Student: The target is a glutaredoxin domain-containing protein from Chlorophyta: MSASCAAVVRRSVQSCRAAPAPLRARAAARGVSTRSSVRVRAAGGDLKAEIKERNAANPVVVYSKTYCPFCTRVKSLLQEMGVKPIVIELDVIPDGDTVQATLAGVSGMRTVPQVFIGGELVGGCDDTVAAKTSGRLEGLLAAAGAI

The starting binder is a nanobody, numbered sequentially along its chain: QVQLVESGGGPVEAGGSLRLSCAASGRTSSLLRMAWFRQAPGKEREFLSVLRWKDGSTSIADSVKGRFTMSRDPAKITVYLQMNGLKPEDTAVYYCAAETHYGPFFSYEAEAYADWGQGTQVTVSS

The two are predicted to dock like this:
Amino acid sequence: MSASCAAVVRRSVQSCRAAPAPLRARAAARGVSTRSSVRVRAAGGDLKAEIKERNAANPVVVYSKTYCPFCTRVKSLLQEMGVKPIVIELDVIPDGDTVQATLAGVSGMRTVPQVFIGGELVGGCDDTVAAKTSGRLEGLLAAAGAI
Amino acid sequence: QVQLVESGGGPVEAGGSLRLSCAASGRTSSLLRMAWFRQAPGKEREFLSVLRWKDGSTSIADSVKGRFTMSRDPAKITVYLQMNGLKPEDTAVYYCAAETHYGPFFSYEAEAYADWGQGTQVTVSS
């Protein structure tokens, strides 16, 4: 099944909001198999500041869900360009729903993917593909030191 | 990188209080966050609190909110964990951790922290 931004969801939204699995397994990518049911009630301002700081400190940050075909398309596009983004898989990290809700206050978007380059929002899958098509994406990546 | 030394652990009676200290040294100019974790025997390491070095703001895990508070002395490059109303369930090794580089892990995840202290034992008797 080929996934493109347009082919998967034609209605006005990038609807990768279904909750496929419990928040348990970000540690599995790190070789740690178990995960406590940690709920952290960081002050809203602290998590928002943390999101902004991580976005600014890394050339490319992608907020994603593992099951989302739009997210897969964006990650593949960046990989094809030789980019290695920091990827935050909101469906598997602890308190991913809280992170996504706070991220919406930073970006104005409630959906995934969300692509940040040089700390600035490019947008979702359609925005990123459009930036690639116009040649603008390469300039953004080069300015951020990603290529 | 950053070297961390915890102190202030020891035995305490239930209902009592302790204040843990963690002094940072080395490349502290890169310090972004400092955090407290604990690990009880046979359990995973548990997040307790984090302090953002830039402004001293803190966050506390729900499990210890109201009993534990985190603070710092920036002149000594030291963070503290004030623990009140201690229970036998608080018996654990308490670890200090430092983040000097932002990666994909958030501050409540142990993987965010590259530098760790050796730990200090807290034992709460009933």

Where do they meet?

Tutor: These structures and outcomes are all predicted, with no binding measured. The site centres on a target helix bearing Glu50, Glu53 and Arg54, beside a hydrophobic patch that includes Leu47, Ile51, Ile88, Ile93 and Val99. The nanobody's CDR3 loop makes most of the contacts. Each mutant is compared with the template, the best design so far.

Student: What does Tyr102Glu do, in CDR3?

Tutor: It scores far below the template. Tyrosine hydrogen-bonds to the target's Glu53 and packs against Glu53, Arg54 and Ala57. Glutamate gains a salt bridge to Arg54 but puts negative charge beside Glu53, which probably costs more.

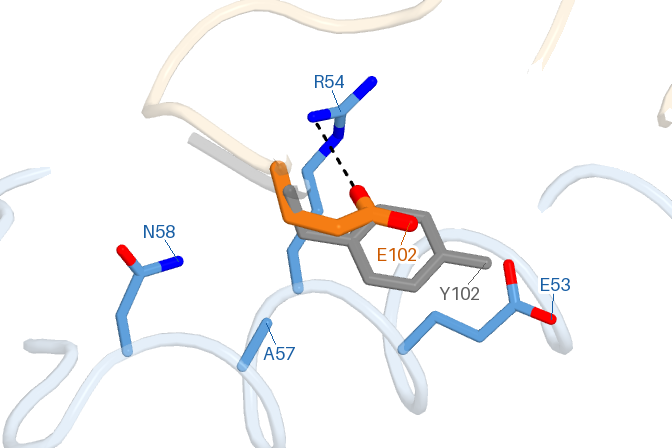
Tyr102Glu, with the old side chain gray, the new one orange, and target residues Glu53, Arg54, Ala57 and Asn58 blue. In every panel, a dashed line is a polar contact in that particular model; the discussion ignores those that don't recur across predictions.

Student: And Ser107Pro, in the same loop?

Tutor: This mutant is much less likely to bind, by the model. Serine hydrogen-bonds to the target's Glu50 through both backbone and side chain. Proline has neither an amide hydrogen nor a hydroxyl, which may be why no reliable pose emerges.

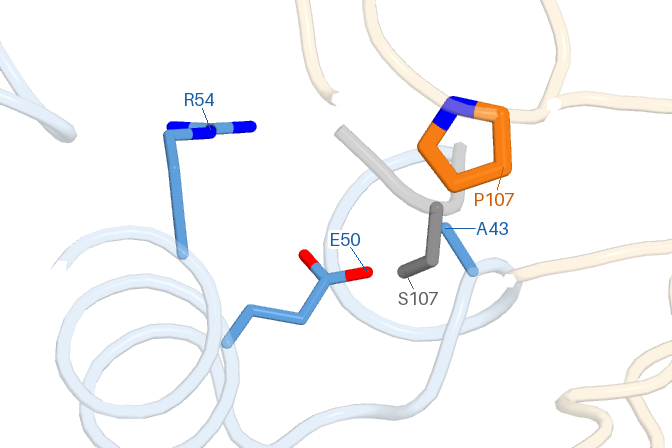
Ser107Pro with the target's Glu50 and Arg54.

Student: What about its neighbour, with Phe106Trp?

Tutor: A far weaker binder is expected. Phenylalanine sits in the target's hydrophobic patch, against Leu47, Ile51, Ile88, Ile93 and Val99. With tryptophan the model cannot place the nanobody confidently, suggesting that the larger ring does not fit.

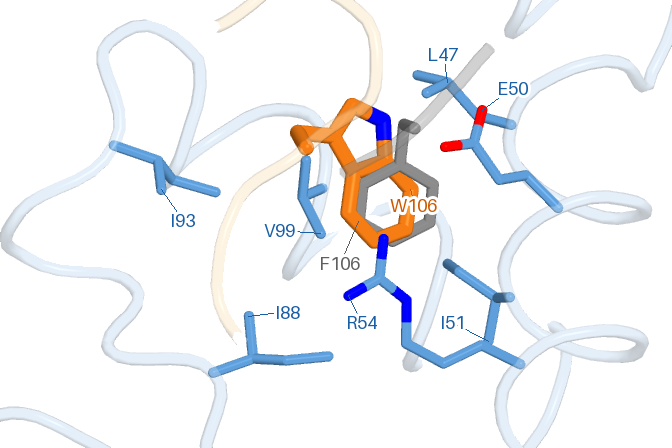
Phe106Trp among the target's Leu47, Ile51, Ile88, Ile93 and Val99.

Student: How does Glu111Val fare, further along CDR3?

Tutor: It scores below the template. Glutamate has no lasting contact with the target, and valine only grazes the target's Arg30 and Gly31. The contacts do not explain the drop.

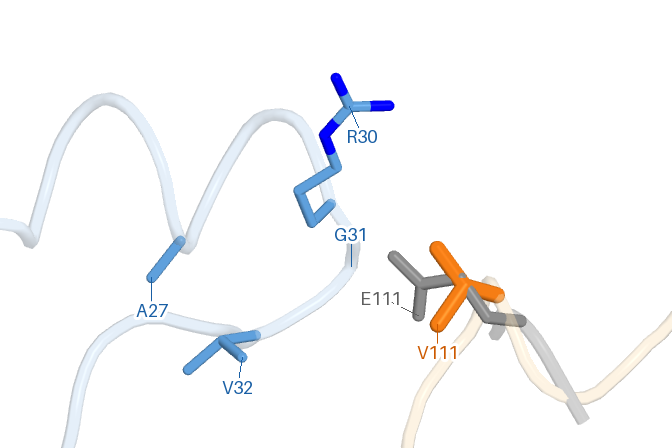
Glu111Val near the target's Arg30 and Gly31.

Student: Suppose Tyr102Ser and Phe106Lys come together?

Tutor: By the model, binding becomes far less likely. Both aromatic rings go, and the pose becomes uncertain. A charged lysine should suit the hydrophobic patch poorly, but the two edits' effects cannot be separated.

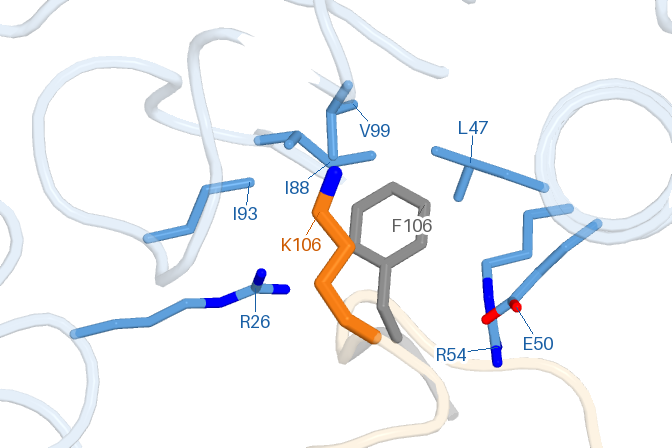
Phe106Lys, laid onto the earlier design's pose, with the target's Leu47, Ile88, Ile93 and Val99.

Student: What comes of Pro104Ala, also in CDR3?

Tutor: It is expected to be a stronger binder, and becomes the template. Proline rests against the target's Ile86, whereas alanine lightly brushes the strand from Ile86 to Ile88. Little contact is gained, so a freer backbone may be letting the loop settle.

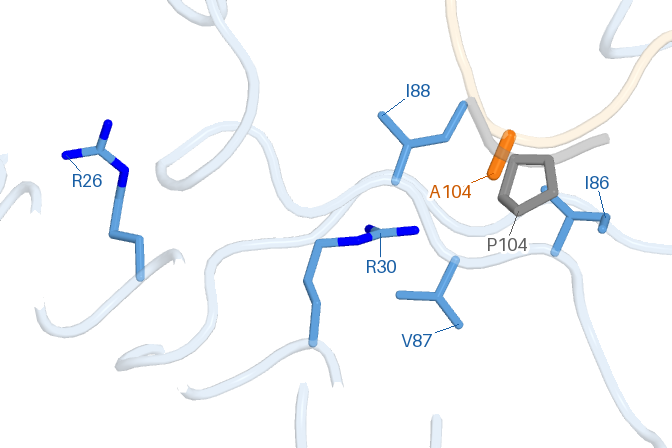
Pro104Ala beside the target's Ile86, Val87 and Ile88.

Student: And Leu32Ile, in CDR1?

Tutor: That scores far below the template. Neither side chain keeps in touch with the target, so the contacts offer no explanation.

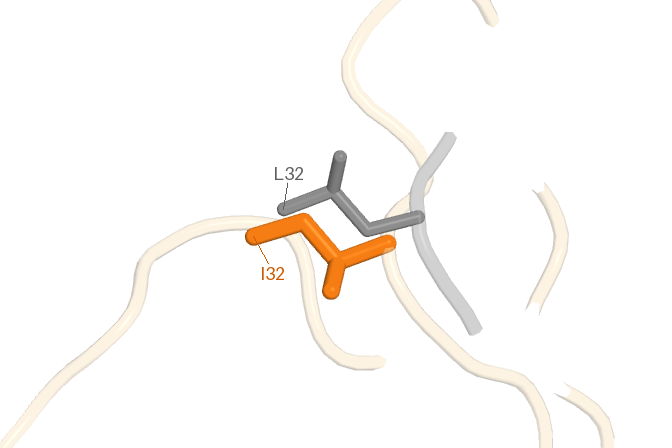
Leu32Ile, with no target residue close enough to draw.

Student: Back in CDR3, what does Glu109Asp do?

Tutor: This mutant is more likely to bind, by the model, so the edit is kept. Both acids lie against the target's Pro94, but the pose shifts and the binder's Phe105 now packs against the target's Ile93. The shorter side chain may allow that fit.

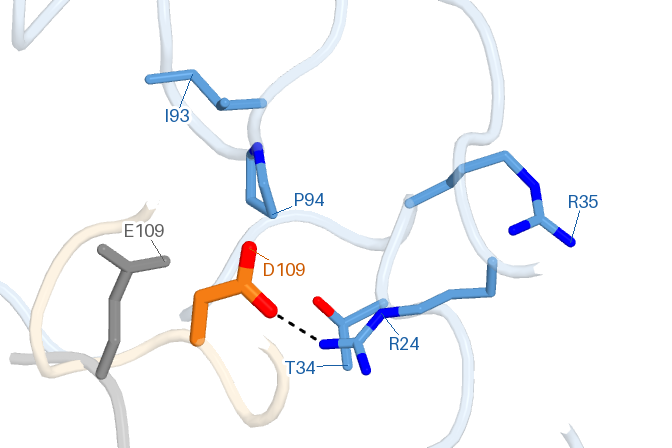
Glu109Asp with the target's Ile93 and Pro94.

Student: What happens to Phe106Trp on this template?

Tutor: Again it is expected to be a much weaker binder. Phenylalanine's contacts with the patch and the target's Arg54 give way to an unreliable pose, so the patch still seems to lack room for tryptophan.

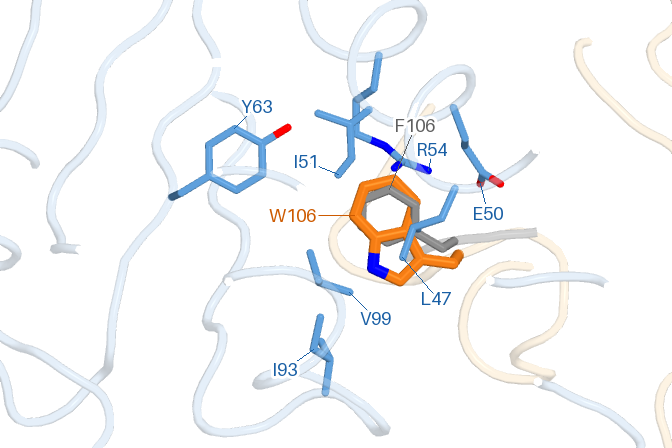
Phe106Trp with the target's Leu47, Ile51, Arg54, Tyr63 and Ile93.

Student: How about Glu99Gln, in the binder's CDR3?

Tutor: It scores far below the template. Glutamate forms a salt bridge with the target's Arg54, while glutamine, similar in shape but neutral, holds no stable contact. The binder's Tyr102 and Tyr108 also lose hydrogen bonds. The charge appears to matter.

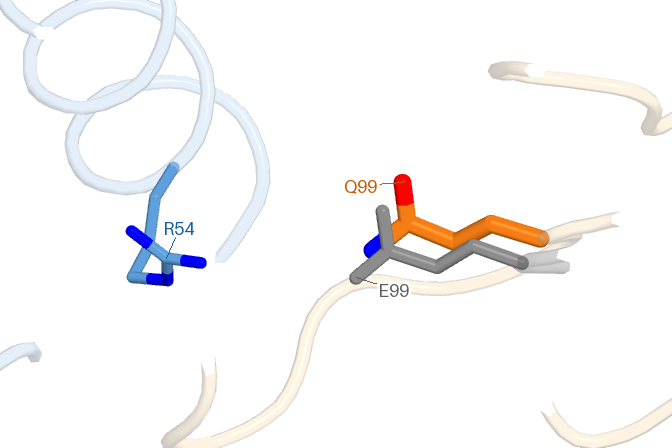
Glu99Gln with the target's Arg54.

Student: And Asp109Tyr together with Ala110Trp?

Tutor: The pair is far less likely to bind, by the model. Tyr109 stays against the target's Pro94 and adds hydrogen bonds to its Asp95, while Trp110 just reaches its Ser37. However, the pose moves, pulling the binder's Tyr108 off Pro94 and Phe105 off the target's Ile93. The added bulk may be responsible, though neither edit is isolated.

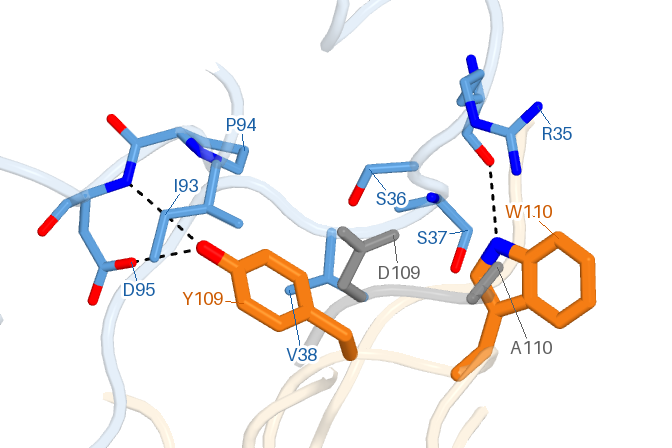
Asp109Tyr and Ala110Trp near the target's Ser37, Pro94 and Asp95.

Student: What does Ala104Ser do?

Tutor: A weaker binder is expected. Where alanine only skims the target's strand, serine hydrogen-bonds to the backbone of Val87. The pose shifts, and the binder's Tyr102 loses a backbone hydrogen bond to the target's Asn58. The new bond may not repay bringing a hydroxyl into nonpolar surroundings.

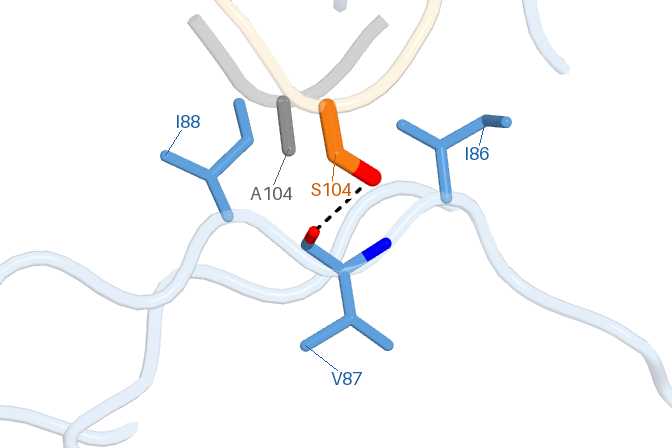
Ala104Ser beside the target's Ile86, Val87 and Ile88.

Student: And next door, Phe105Ser?

Tutor: It scores about level with the template, which stays as it is. Serine gives up the packing against the target's Ile93 but keeps the backbone hydrogen bond to its Arg54. The ring seems dispensable, so that packing is unlikely to explain the Glu109Asp gain by itself.

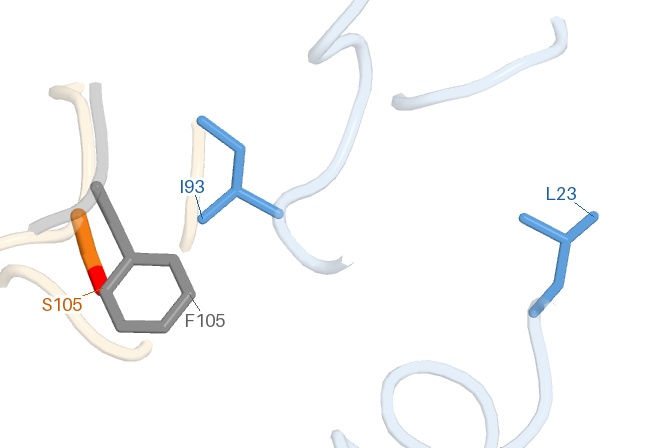
Phe105Ser with the target's Leu23 and Ile93.

Student: What about Ser107Gly?

Tutor: Binding is much less likely, by the model, and no dependable pose remains. Glycine keeps an amide hydrogen but lacks the hydroxyl that serine offers the target's Glu50, and it loosens the loop. Taken with the proline mutant, this suggests that the hydroxyl matters.

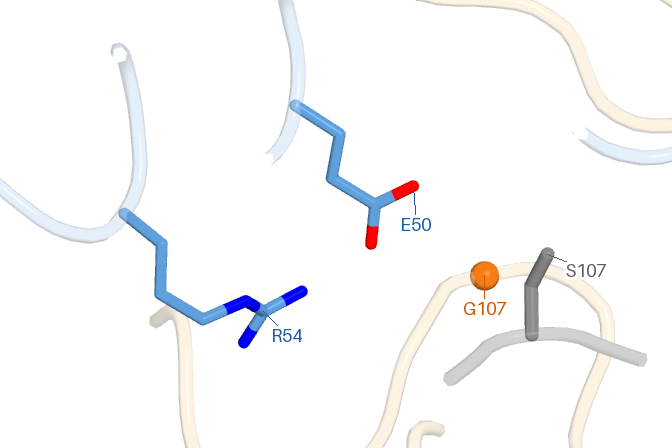
Ser107Gly with the target's Glu50 and Arg54.

Student: How do Phe105Gln and Asp109Trp fare together?

Tutor: They score far below the template. The old residues lie against the target's Ile93 and Pro94, while the mutant has no trustworthy pose. Since position 105 tolerates serine, tryptophan is the likelier cause, but that remains an inference.

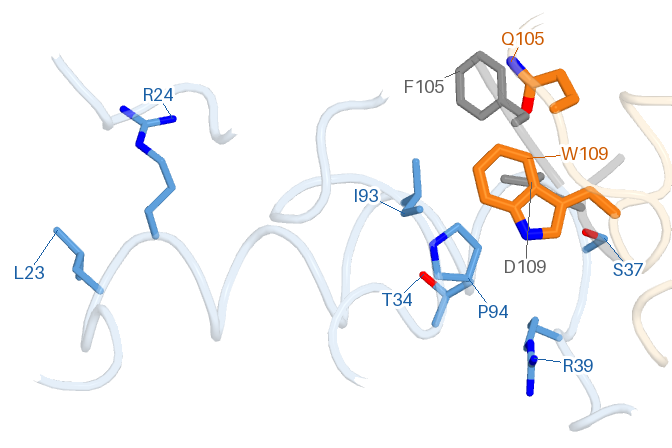
Phe105Gln and Asp109Trp near the target's Ile93 and Pro94.

Student: And Leu32Ile combined with Asp109Ser?

Tutor: This mutant is expected to be a stronger binder, and both edits enter the template. Ile32 now grazes the target's Glu53, and Ser109 keeps aspartate's contact with the target's Pro94. The pose shifts, bringing the binder's Phe105 against Pro94 too. Leu32Ile alone does badly on an earlier template, so the small, neutral serine may be helping, but it is never tested alone.

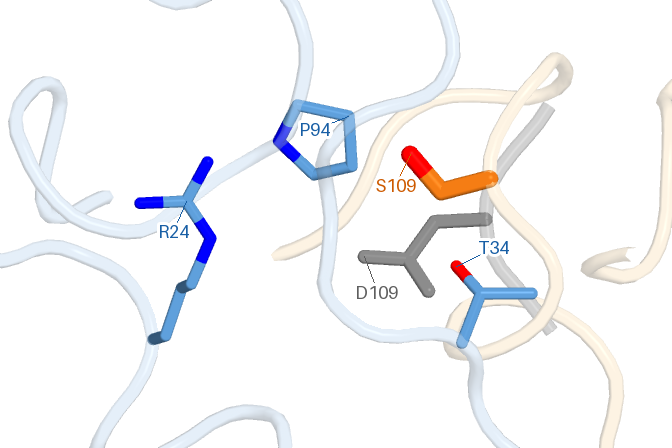
Asp109Ser with the target's Arg24, Thr34 and Pro94.

Student: What does Glu99Ile do?

Tutor: It scores below the template. Isoleucine cannot replace the salt bridge to the target's Arg54, and the binder's Phe106 slips off the target's Ile88. The binder's Arg33 gains a salt bridge to the target's Asp46, apparently too little to compensate. As with glutamine, losing the charge seems costly.

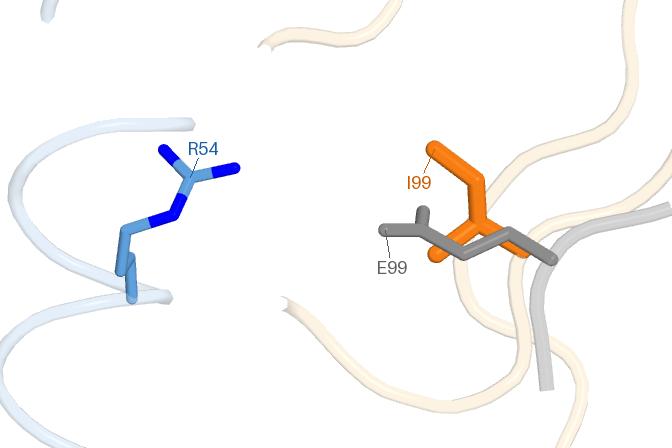
Glu99Ile with the target's Arg54.

Student: Which design is best overall?

Tutor: The one carrying Leu32Ile, Pro104Ala and Glu109Ser, the last reached by way of aspartate. It scores far above the starting nanobody, with a confidently predicted interface: QVQLVESGGGPVEAGGSLRLSCAASGRTSSLIRMAWFRQAPGKEREFLSVLRWKDGSTSIADSVKGRFTMSRDPAKITVYLQMNGLKPEDTAVYYCAAETHYGAFFSYSAEAYADWGQGTQVTVSS

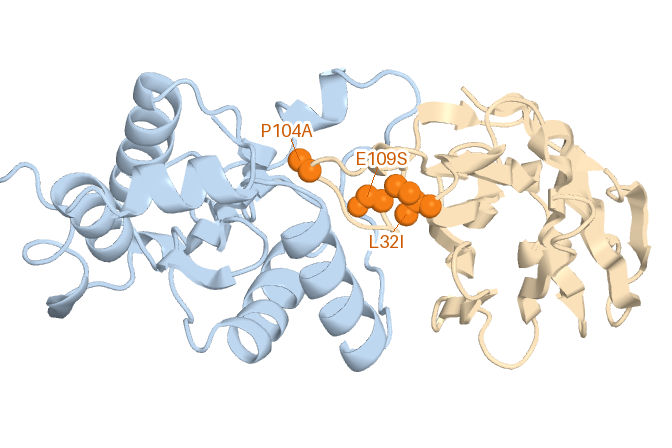
The whole final complex, with the target pale blue, the binder pale orange and side chains that differ from the start as orange spheres.

Student: So what does this target want from a binder?

Tutor: The predictions favor phenylalanine at binder position 106 to fill the hydrophobic patch. Along the target's helix, they favor Ser107 hydrogen-bonding to Glu50, Glu99 pairing with Arg54, and Tyr102 lying against Glu53, Arg54 and Ala57. The binder's Arg33 and Arg52 also pair with Glu53, and its Tyr108 packs against the target's Pro94, though none of these is varied.

Around that core, small side chains do best: alanine at 104, and aspartate or, alongside Ile32, serine at 109. Position 105 bonds through its backbone and can do without its ring.

The predictions argue against tryptophan at 106, an acid at 102, a neutral residue at 99, proline or glycine at 107, serine at 104, valine at 111 and probably bulky rings at 109. An extra hydrogen bond or salt bridge does not seem to help when it unsettles the contacts already there.